The target was a HigB family toxin of a type II toxin-antitoxin system from Cytophagales: MKRIISKKTLIDFANKHASSKQVLELWYDDVKSAKWINFNDIIYDYPSADVLNNHRVCFNIGGNKFRLIATINFRFSTVRINFIGTHAEYDKIKNASTIEKY

The starting binder was a nanobody, numbered sequentially rather than by an antibody scheme: QVQLVESGGGLAQAGGSLRLSCAASGRTFSTNIMAWFRQPPGKEREFVAAGRRSSGSTYYADSVKGRFTISRDNAKNTVYLQMNSLKPEDTAVYYCAASVSDRVRSPRTYQYWGQGTQVTVSS

Predicted structure:
Amino acid sequence: MKRIISKKTLIDFANKHASSKQVLELWYDDVKSAKWINFNDIIYDYPSADVLNNHRVCFNIGGNKFRLIATINFRFSTVRINFIGTHAEYDKIKNASTIEKY
Amino acid sequence: QVQLVESGGGLAQAGGSLRLSCAASGRTFSTNIMAWFRQPPGKEREFVAAGRRSSGSTYYADSVKGRFTISRDNAKNTVYLQMNSLKPEDTAVYYCAASVSDRVRSPRTYQYWGQGTQVTVSS
């Protein structure tokens, strides 16, 4: 993907959750190099991920420790991070398709 | 660190079966995925099967789906690959691998590798 918006969101989360740092760096680098053209490509690479409404995907990060919600624009090859949190924080979300938590 | 040791490779006839084992030791709780890869003669390493630790979910390459089964014994920290209906095309060095990542099928995302076990399937 050409752009991930934003790496700062991941850095800030990793500063609060040190165990997430390595796996988020791996996720960022992997997504940056990925050539996804549809959601099936994403699920092929990340089979535990869930496709949501509003062009969003929820990734499992570090097994079941963290959840990352991103909006995917395939036309512009852009990934926008809407949410990163612990599994427990994710479970409290009212609507994962509309959340804008960093 | 995680150390991985494969066993159970050998010679089989087409249509036969083999069971591979991968014993894991060290900080095994830090890994999310354990997988089998194989390298056929003169080819690149390719994905075979994987198991996710958190959910128990399993994933297979299309070429082995329905013939191979990955399983795990958590008490022994051991992953198995039951290979049934073997074909000459299954001839390869089979590698056990483990990853802290959540990506399943790319070998470059796996941090820990065994030394490999040879599987040879004759016609």

The site comprised a helical surface of the target, including Gln22, Asp30, Tyr44 and Asp45, and loops at Tyr46 to Ser48 and around Gly63. The nanobody approached mainly through its third complementarity-determining region (CDR3), supported by CDR1 and CDR2. All structures and effects described here were predicted by a model, and real binding may differ.

## Variant 1: position 52

The first variant had phenylalanine in place of Arg52, a CDR2 residue hydrogen-bonded to target Ser48. Predicted affinity rose sharply, and the substitution was carried forward. The ring rested against Ser48 without the hydrogen bond, which suggests that bond was dispensable but leaves the gain unexplained.

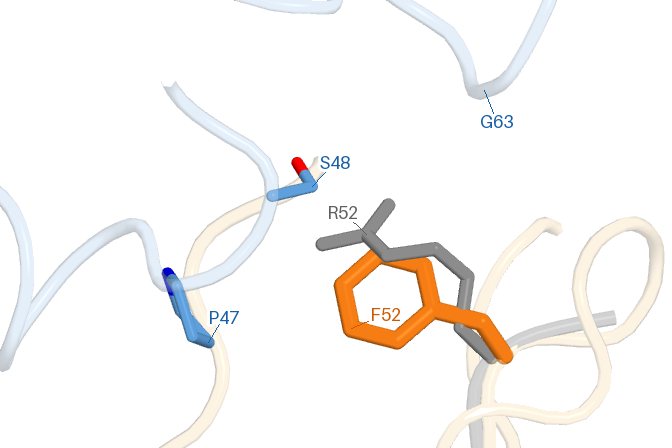
Phenylalanine (orange) in place of Arg52 (gray), beside target Pro47, Ser48 and Gly63 (blue). Dashes in these pictures mark polar contacts in a single prediction; only those that persist from model to model count as bonds in the text.

## Variant 2: positions 52, 100 and 101

Arginine returned in place of Phe52, with isoleucine in place of Val100 and methionine in place of Ser101 in CDR3. On the target, the phenylalanine had touched Ser48 and the valine Gln22, while the serine only grazed Val23 and Leu26. The combination was predicted to boost binding greatly and became the best design so far.

Arg52 still met target Ser48, Ile100 spanned Gln22, Val23 and Leu26, and Met101 reached Leu26 and Asp30. The larger nonpolar side chains probably covered the helix's hydrophobic patch better, although neither was tested alone.

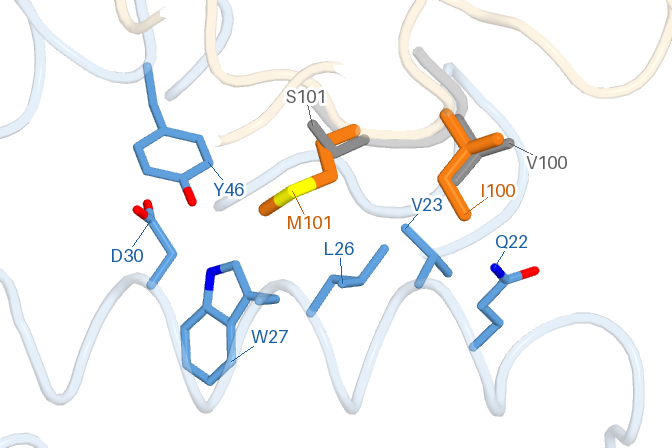
Isoleucine in place of Val100 and methionine in place of Ser101, beside target Gln22, Val23, Leu26 and Asp30.

## Variant 3: positions 29, 55, 102 and 109

Next came leucine in place of Phe29, aspartate in place of Ser55, glutamate in place of Asp102 and serine in place of Thr109. The first two positions lacked steady contacts; Asp102 had touched target Asn60 and hydrogen-bonded to the Gly63 backbone, and Thr109 had brushed Asp30. The set was predicted to be advantageous, and all four were kept.

Among the new residues, only Glu102 engaged the target steadily, touching Asn60 and hydrogen-bonding to Ser48. Its extra methylene may provide useful reach, though its contribution was not isolated.

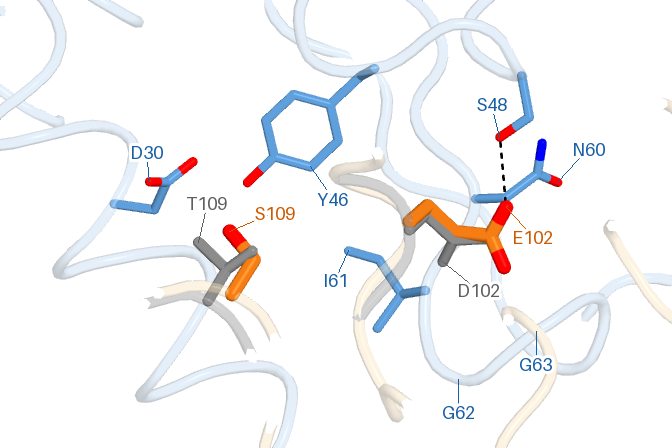
Glutamate in place of Asp102 and serine in place of Thr109, with target Asp30, Ser48, Asn60 and Gly63.

## Variant 4: positions 59, 102, 103 and 105

This variant had asparagine in place of Tyr59, methionine in place of Glu102, phenylalanine in place of Arg103 and tyrosine in place of Arg105. Their respective target partners had been Pro47; Ser48 and Asn60; Asp30, Asp45 and Tyr46; and Tyr44. Predicted affinity fell steeply, and the variant was discarded. The model could not place it reliably, perhaps partly because phenylalanine cannot reproduce the salt bridges from Arg103 to both aspartates.

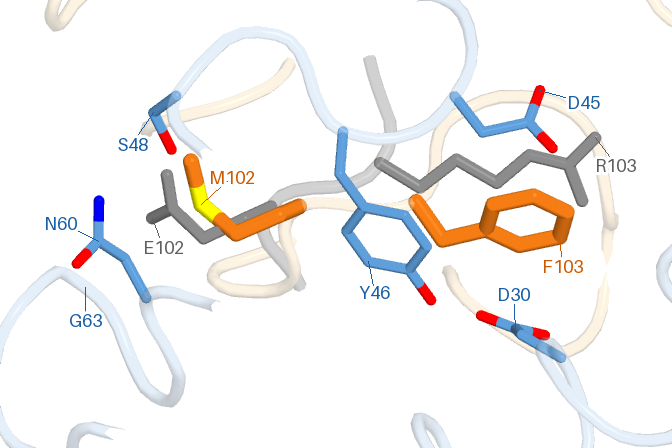
Methionine in place of Glu102 and phenylalanine in place of Arg103, with target Asp30, Asp45, Ser48 and Asn60.

## Variant 5: position 102

Phenylalanine was tried alone in place of Glu102, the partner of target Ser48 and Asn60. It was predicted to be severely damaging and was not kept. No dependable complex emerged, suggesting that these polar loops suit a flexible hydrogen-bond acceptor better than a bulky ring.

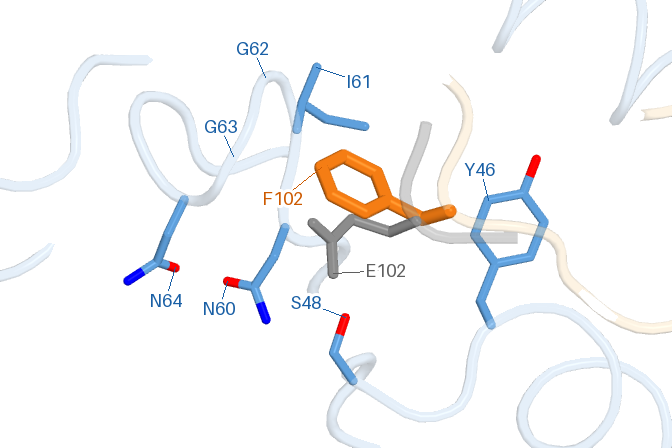
Phenylalanine in place of Glu102, with target Ser48, Asn60 and Gly63.

## Variant 6: positions 52, 59 and 103

Lysine stood in place of Arg52, arginine in place of Tyr59 and threonine in place of Arg103, altering contacts with target Ser48, Pro47 and the Asp30, Asp45 and Tyr46 cluster. Together they were predicted to diminish binding greatly and were dropped. The binder's placement became uncertain; threonine may be too short to reach the aspartates, but the other substitutions could equally be responsible.

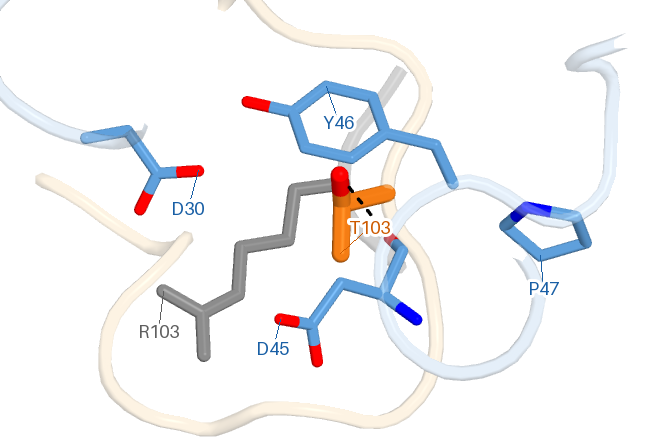
Threonine in place of Arg103, with target Asp30, Asp45 and Tyr46.

## Variant 7: positions 29 and 100 to 102

Four starting residues returned: phenylalanine in place of Leu29, valine in place of Ile100, serine in place of Met101 and aspartate in place of Glu102. Leu29 had no steady partner, the next two covered the target helix, and Glu102 bonded to target Ser48. Predicted affinity fell far below that of the best design so far.

Val100 retained only target Gln22, Ser101 scarcely reached Leu26, and Asp102 bonded to the Gly62 and Gly63 backbone. Binder Asn32 and Gln111 also lost contacts. Those backbone bonds apparently could not compensate for the losses.

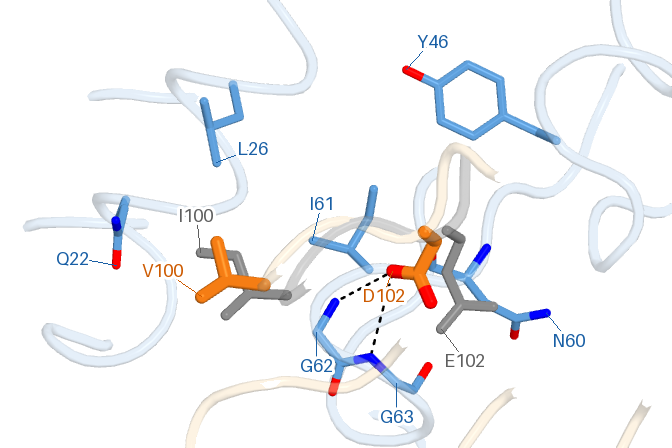
Aspartate in place of Glu102 and valine in place of Ile100, with target Gln22, Leu26, Gly62 and Gly63.

## Variant 8: positions 32, 105 and 111

The substitutions were leucine in place of Asn32 in CDR1, glutamate in place of Arg105 and glycine in place of Gln111. The old residues had touched target Gly63, Tyr44 and Leu26, respectively. The set was predicted to be highly damaging and was rejected. No reliable orientation was found, so repulsion between Glu105 and the target's aspartates remains only one possible cause.

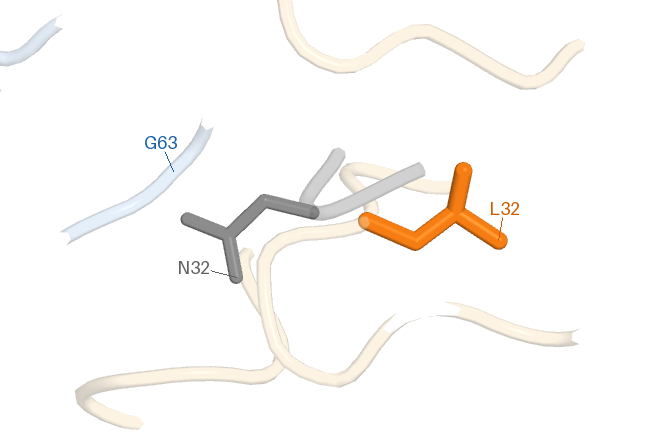
Leucine in place of Asn32, superimposed beside target Gly63.

## Variant 9: positions 52, 100, 102 and 103

This variant carried tryptophan in place of Arg52, asparagine in place of Ile100, aspartate in place of Glu102 and tyrosine in place of Arg103. Between them, the old residues had engaged the target's Ser48, Asn60, hydrophobic patch and aspartate pair. Predicted affinity fell heavily, and none was retained.

The nanobody was modelled in a different position, with Trp52 against target Phe39, Val51 and His55, Asn100 bonded to Asn53, Asp102 to Ser97 and its neighbor Ala96, and Tyr103 to Tyr90. These contacts probably reflect a lost fit at the original site more than a useful alternative.

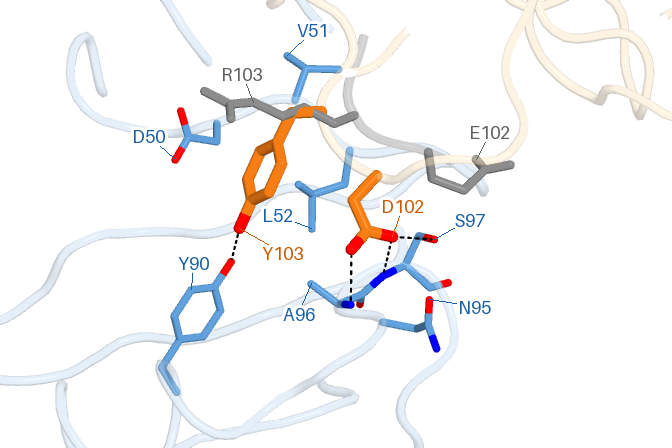
Aspartate in place of Glu102 and tyrosine in place of Arg103, superimposed beside target Asp50, Leu52, Tyr90 and Ser97.

## Variant 10: positions 32, 59, 100 and 101

Glutamine was put in place of Asn32, methionine in place of Tyr59, leucine in place of Ile100 and isoleucine in place of Met101. The originals had touched target Gly63, Pro47 and the helix from Gln22 to Asp30. The combination was predicted to diminish binding and was set aside.

Gln32 added target Gly62, Met59 kept Pro47 and Ile101 added Trp27, but Leu100 lost Val23. Glu102 and Arg103 also lost their packing against target Asn60 and Asp30, respectively. Side-chain shape may therefore matter alongside hydrophobicity.

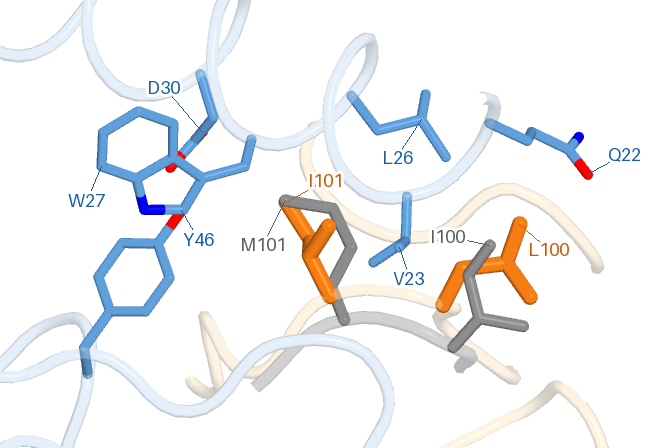
Isoleucine in place of Met101 and leucine in place of Ile100, with target Val23, Leu26, Trp27 and Asp30.

## Variant 11: asparagine at 103

The sole substitution was asparagine in place of Arg103, which had formed salt bridges with target Asp30 and Asp45 and lain against Tyr46. It was predicted to be tolerated, with essentially no change, and the best design so far kept arginine. Asn103 hydrogen-bonded to target Asp30 and still touched Asp45 and Tyr46, while Glu102 gained contact with Tyr46. A neutral hydrogen-bond donor thus seemed sufficient.

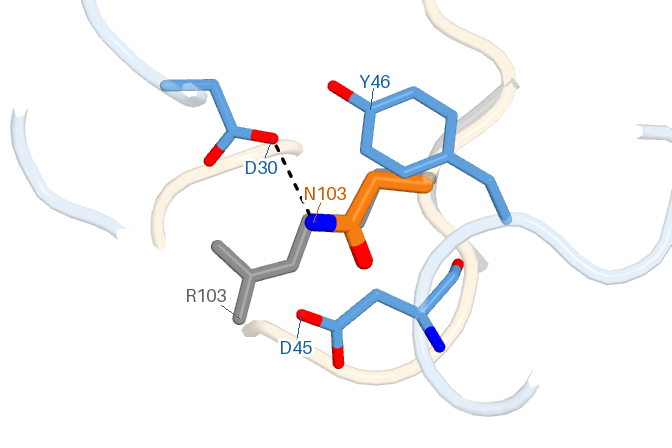
Asparagine in place of Arg103, with target Asp30, Asp45 and Tyr46.

## Variant 12: tyrosine at 103

Another single substitution put tyrosine in place of Arg103, facing the same target aspartates and Tyr46. Predicted affinity fell sharply, so arginine stayed. The model settled on no clear complex. Tyrosine can also donate a hydrogen bond, but its rigid ring probably fits poorly where arginine and asparagine were accommodated.

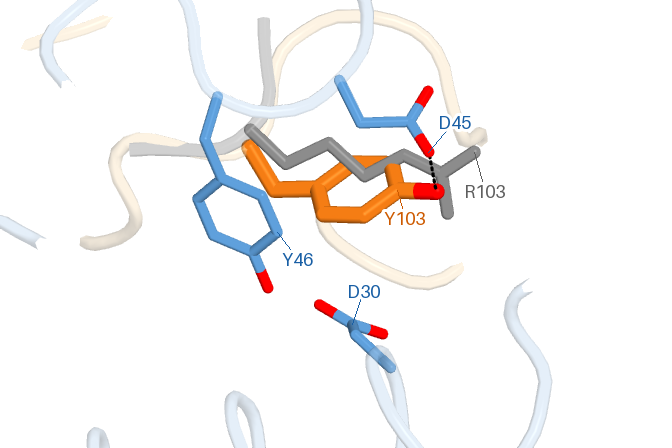
Tyrosine in place of Arg103, with target Asp30, Asp45 and Tyr46.

## Variant 13: positions 100 to 102 and 106

Valine in place of Ile100, serine in place of Met101 and aspartate in place of Glu102 shortened the residues touching the target helix and Ser48. They came with threonine in place of Ser106, which had no steady partner. The set was predicted to be very damaging and was not adopted.

Val100 kept only target Val23, and the other three made marginal contacts. Binder Gln111 left target Leu26, and a new hydrogen bond from Ser109 to target Asp30 apparently could not offset the looser fit.

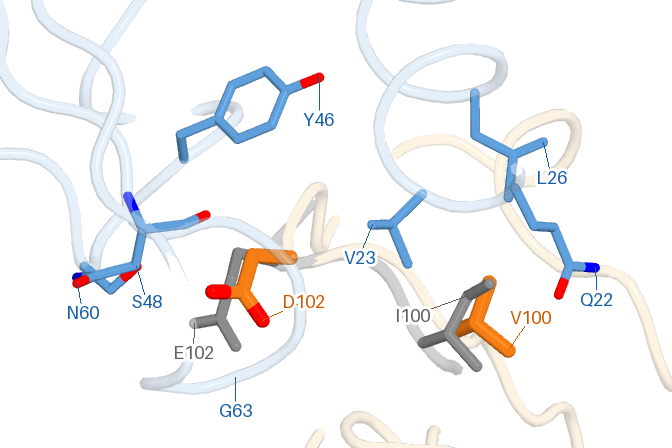
Aspartate in place of Glu102 and valine in place of Ile100, with target Val23, Leu26, Ser48 and Asn60.

## Variant 14: positions 52, 100 and 105

Here threonine stood in place of Arg52, tryptophan in place of Ile100 and methionine in place of Arg105, whose target partners had been Ser48, the hydrophobic patch and Tyr44. The trio was predicted to diminish binding severely and was discarded. Tryptophan may have crowded the helix, but without a trustworthy structure the cause stayed unresolved.

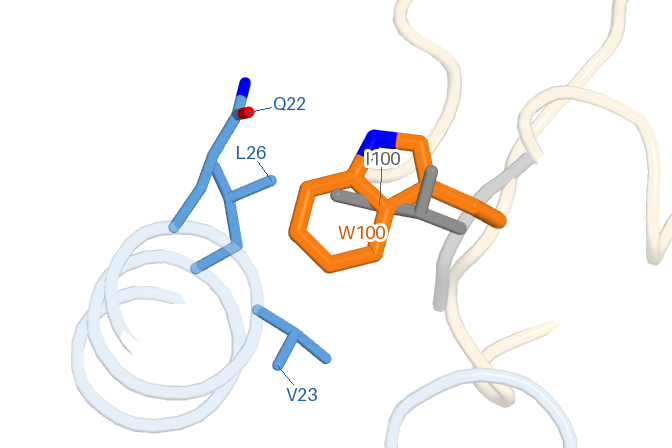
Tryptophan in place of Ile100, with target Gln22, Val23 and Leu26.

## Variant 15: positions 100 to 102

The CDR3 stretch contacting the target helix, Ser48 and Asn60 received tyrosine in place of Ile100, phenylalanine in place of Met101 and threonine in place of Glu102. A large fall in predicted affinity ruled the variant out. Its docking was uncertain; adjacent rings may be too bulky, and threonine too short to reach Ser48.

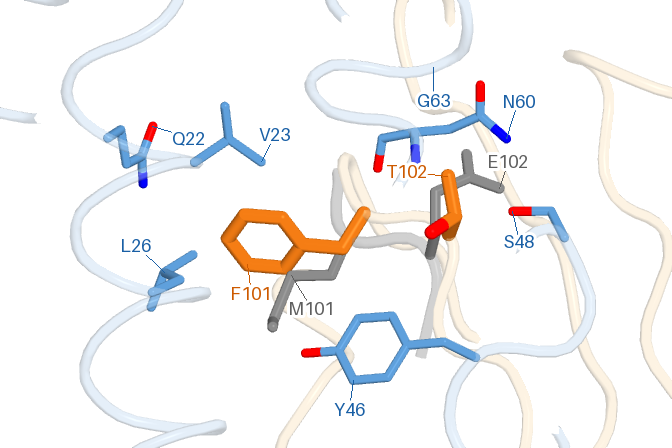
Threonine in place of Glu102 and phenylalanine in place of Met101, superimposed beside target Leu26, Ser48 and Asn60.

## Variant 16: positions 52, 100 and 101

This variant combined phenylalanine in place of Arg52, aspartate in place of Ile100 and threonine in place of Met101, changing residues that touched target Ser48 and the helix. It was predicted to be strongly damaging and was not kept.

Phe52 met target Pro47, Asp100 hardly engaged, and Thr101 held only Leu26. Glu102 exchanged its bond to target Ser48 for one to the Gly62 backbone. Since phenylalanine had been favorable earlier, shorter polar residues against the hydrophobic patch are the likelier cause.

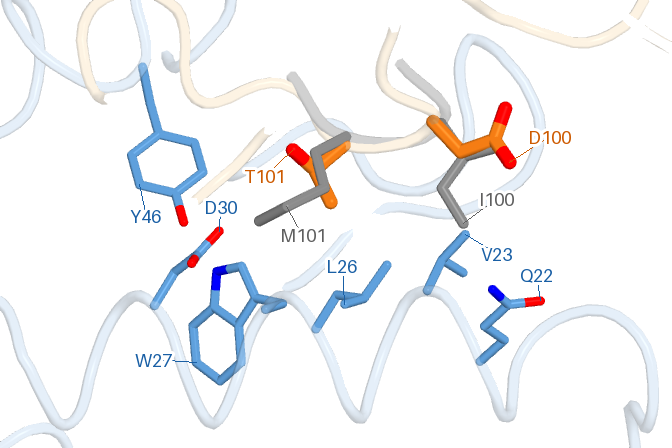
Aspartate in place of Ile100 and threonine in place of Met101, with target Val23, Leu26 and Asp30.

## What the predictions favor

The best design overall was variant 3: QVQLVESGGGLAQAGGSLRLSCAASGRTLSTNIMAWFRQPPGKEREFVAAGRRSDGSTYYADSVKGRFTISRDNAKNTVYLQMNSLKPEDTAVYYCAASIMERVRSPRSYQYWGQGTQVTVSS

It differed from the start at Leu29, Asp55, Ile100, Met101, Glu102 and Ser109, and had a confidently modelled interface and far higher predicted affinity.

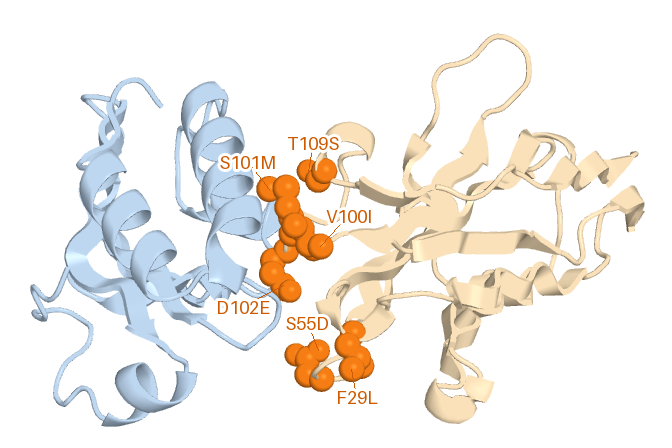
The final complex, with the target pale blue, the binder pale orange and side chains that differ from the start as orange spheres.

The predictions favor an interface carried by binder positions 100 to 103. Isoleucine at 100 and methionine at 101 suit the helical patch around target Val23 and Leu26, and glutamate at 102 reaches Ser48 and Asn60, although these preferences rest mostly on combined substitutions. Position 103 appears to need a nonaromatic hydrogen-bond donor that reaches target Asp30, with arginine and asparagine serving about equally.

Around this core, binder Val104 pairs its backbone with target Asp45, while Asn32, Arg52, Tyr59, Arg105 and Gln111 of the binder add supporting contacts; position 52 also accepted phenylalanine in the starting background. The predictions argue most directly against aromatic rings at 102 and 103 and, less conclusively, against small, polar or aromatic residues at 100 and 101.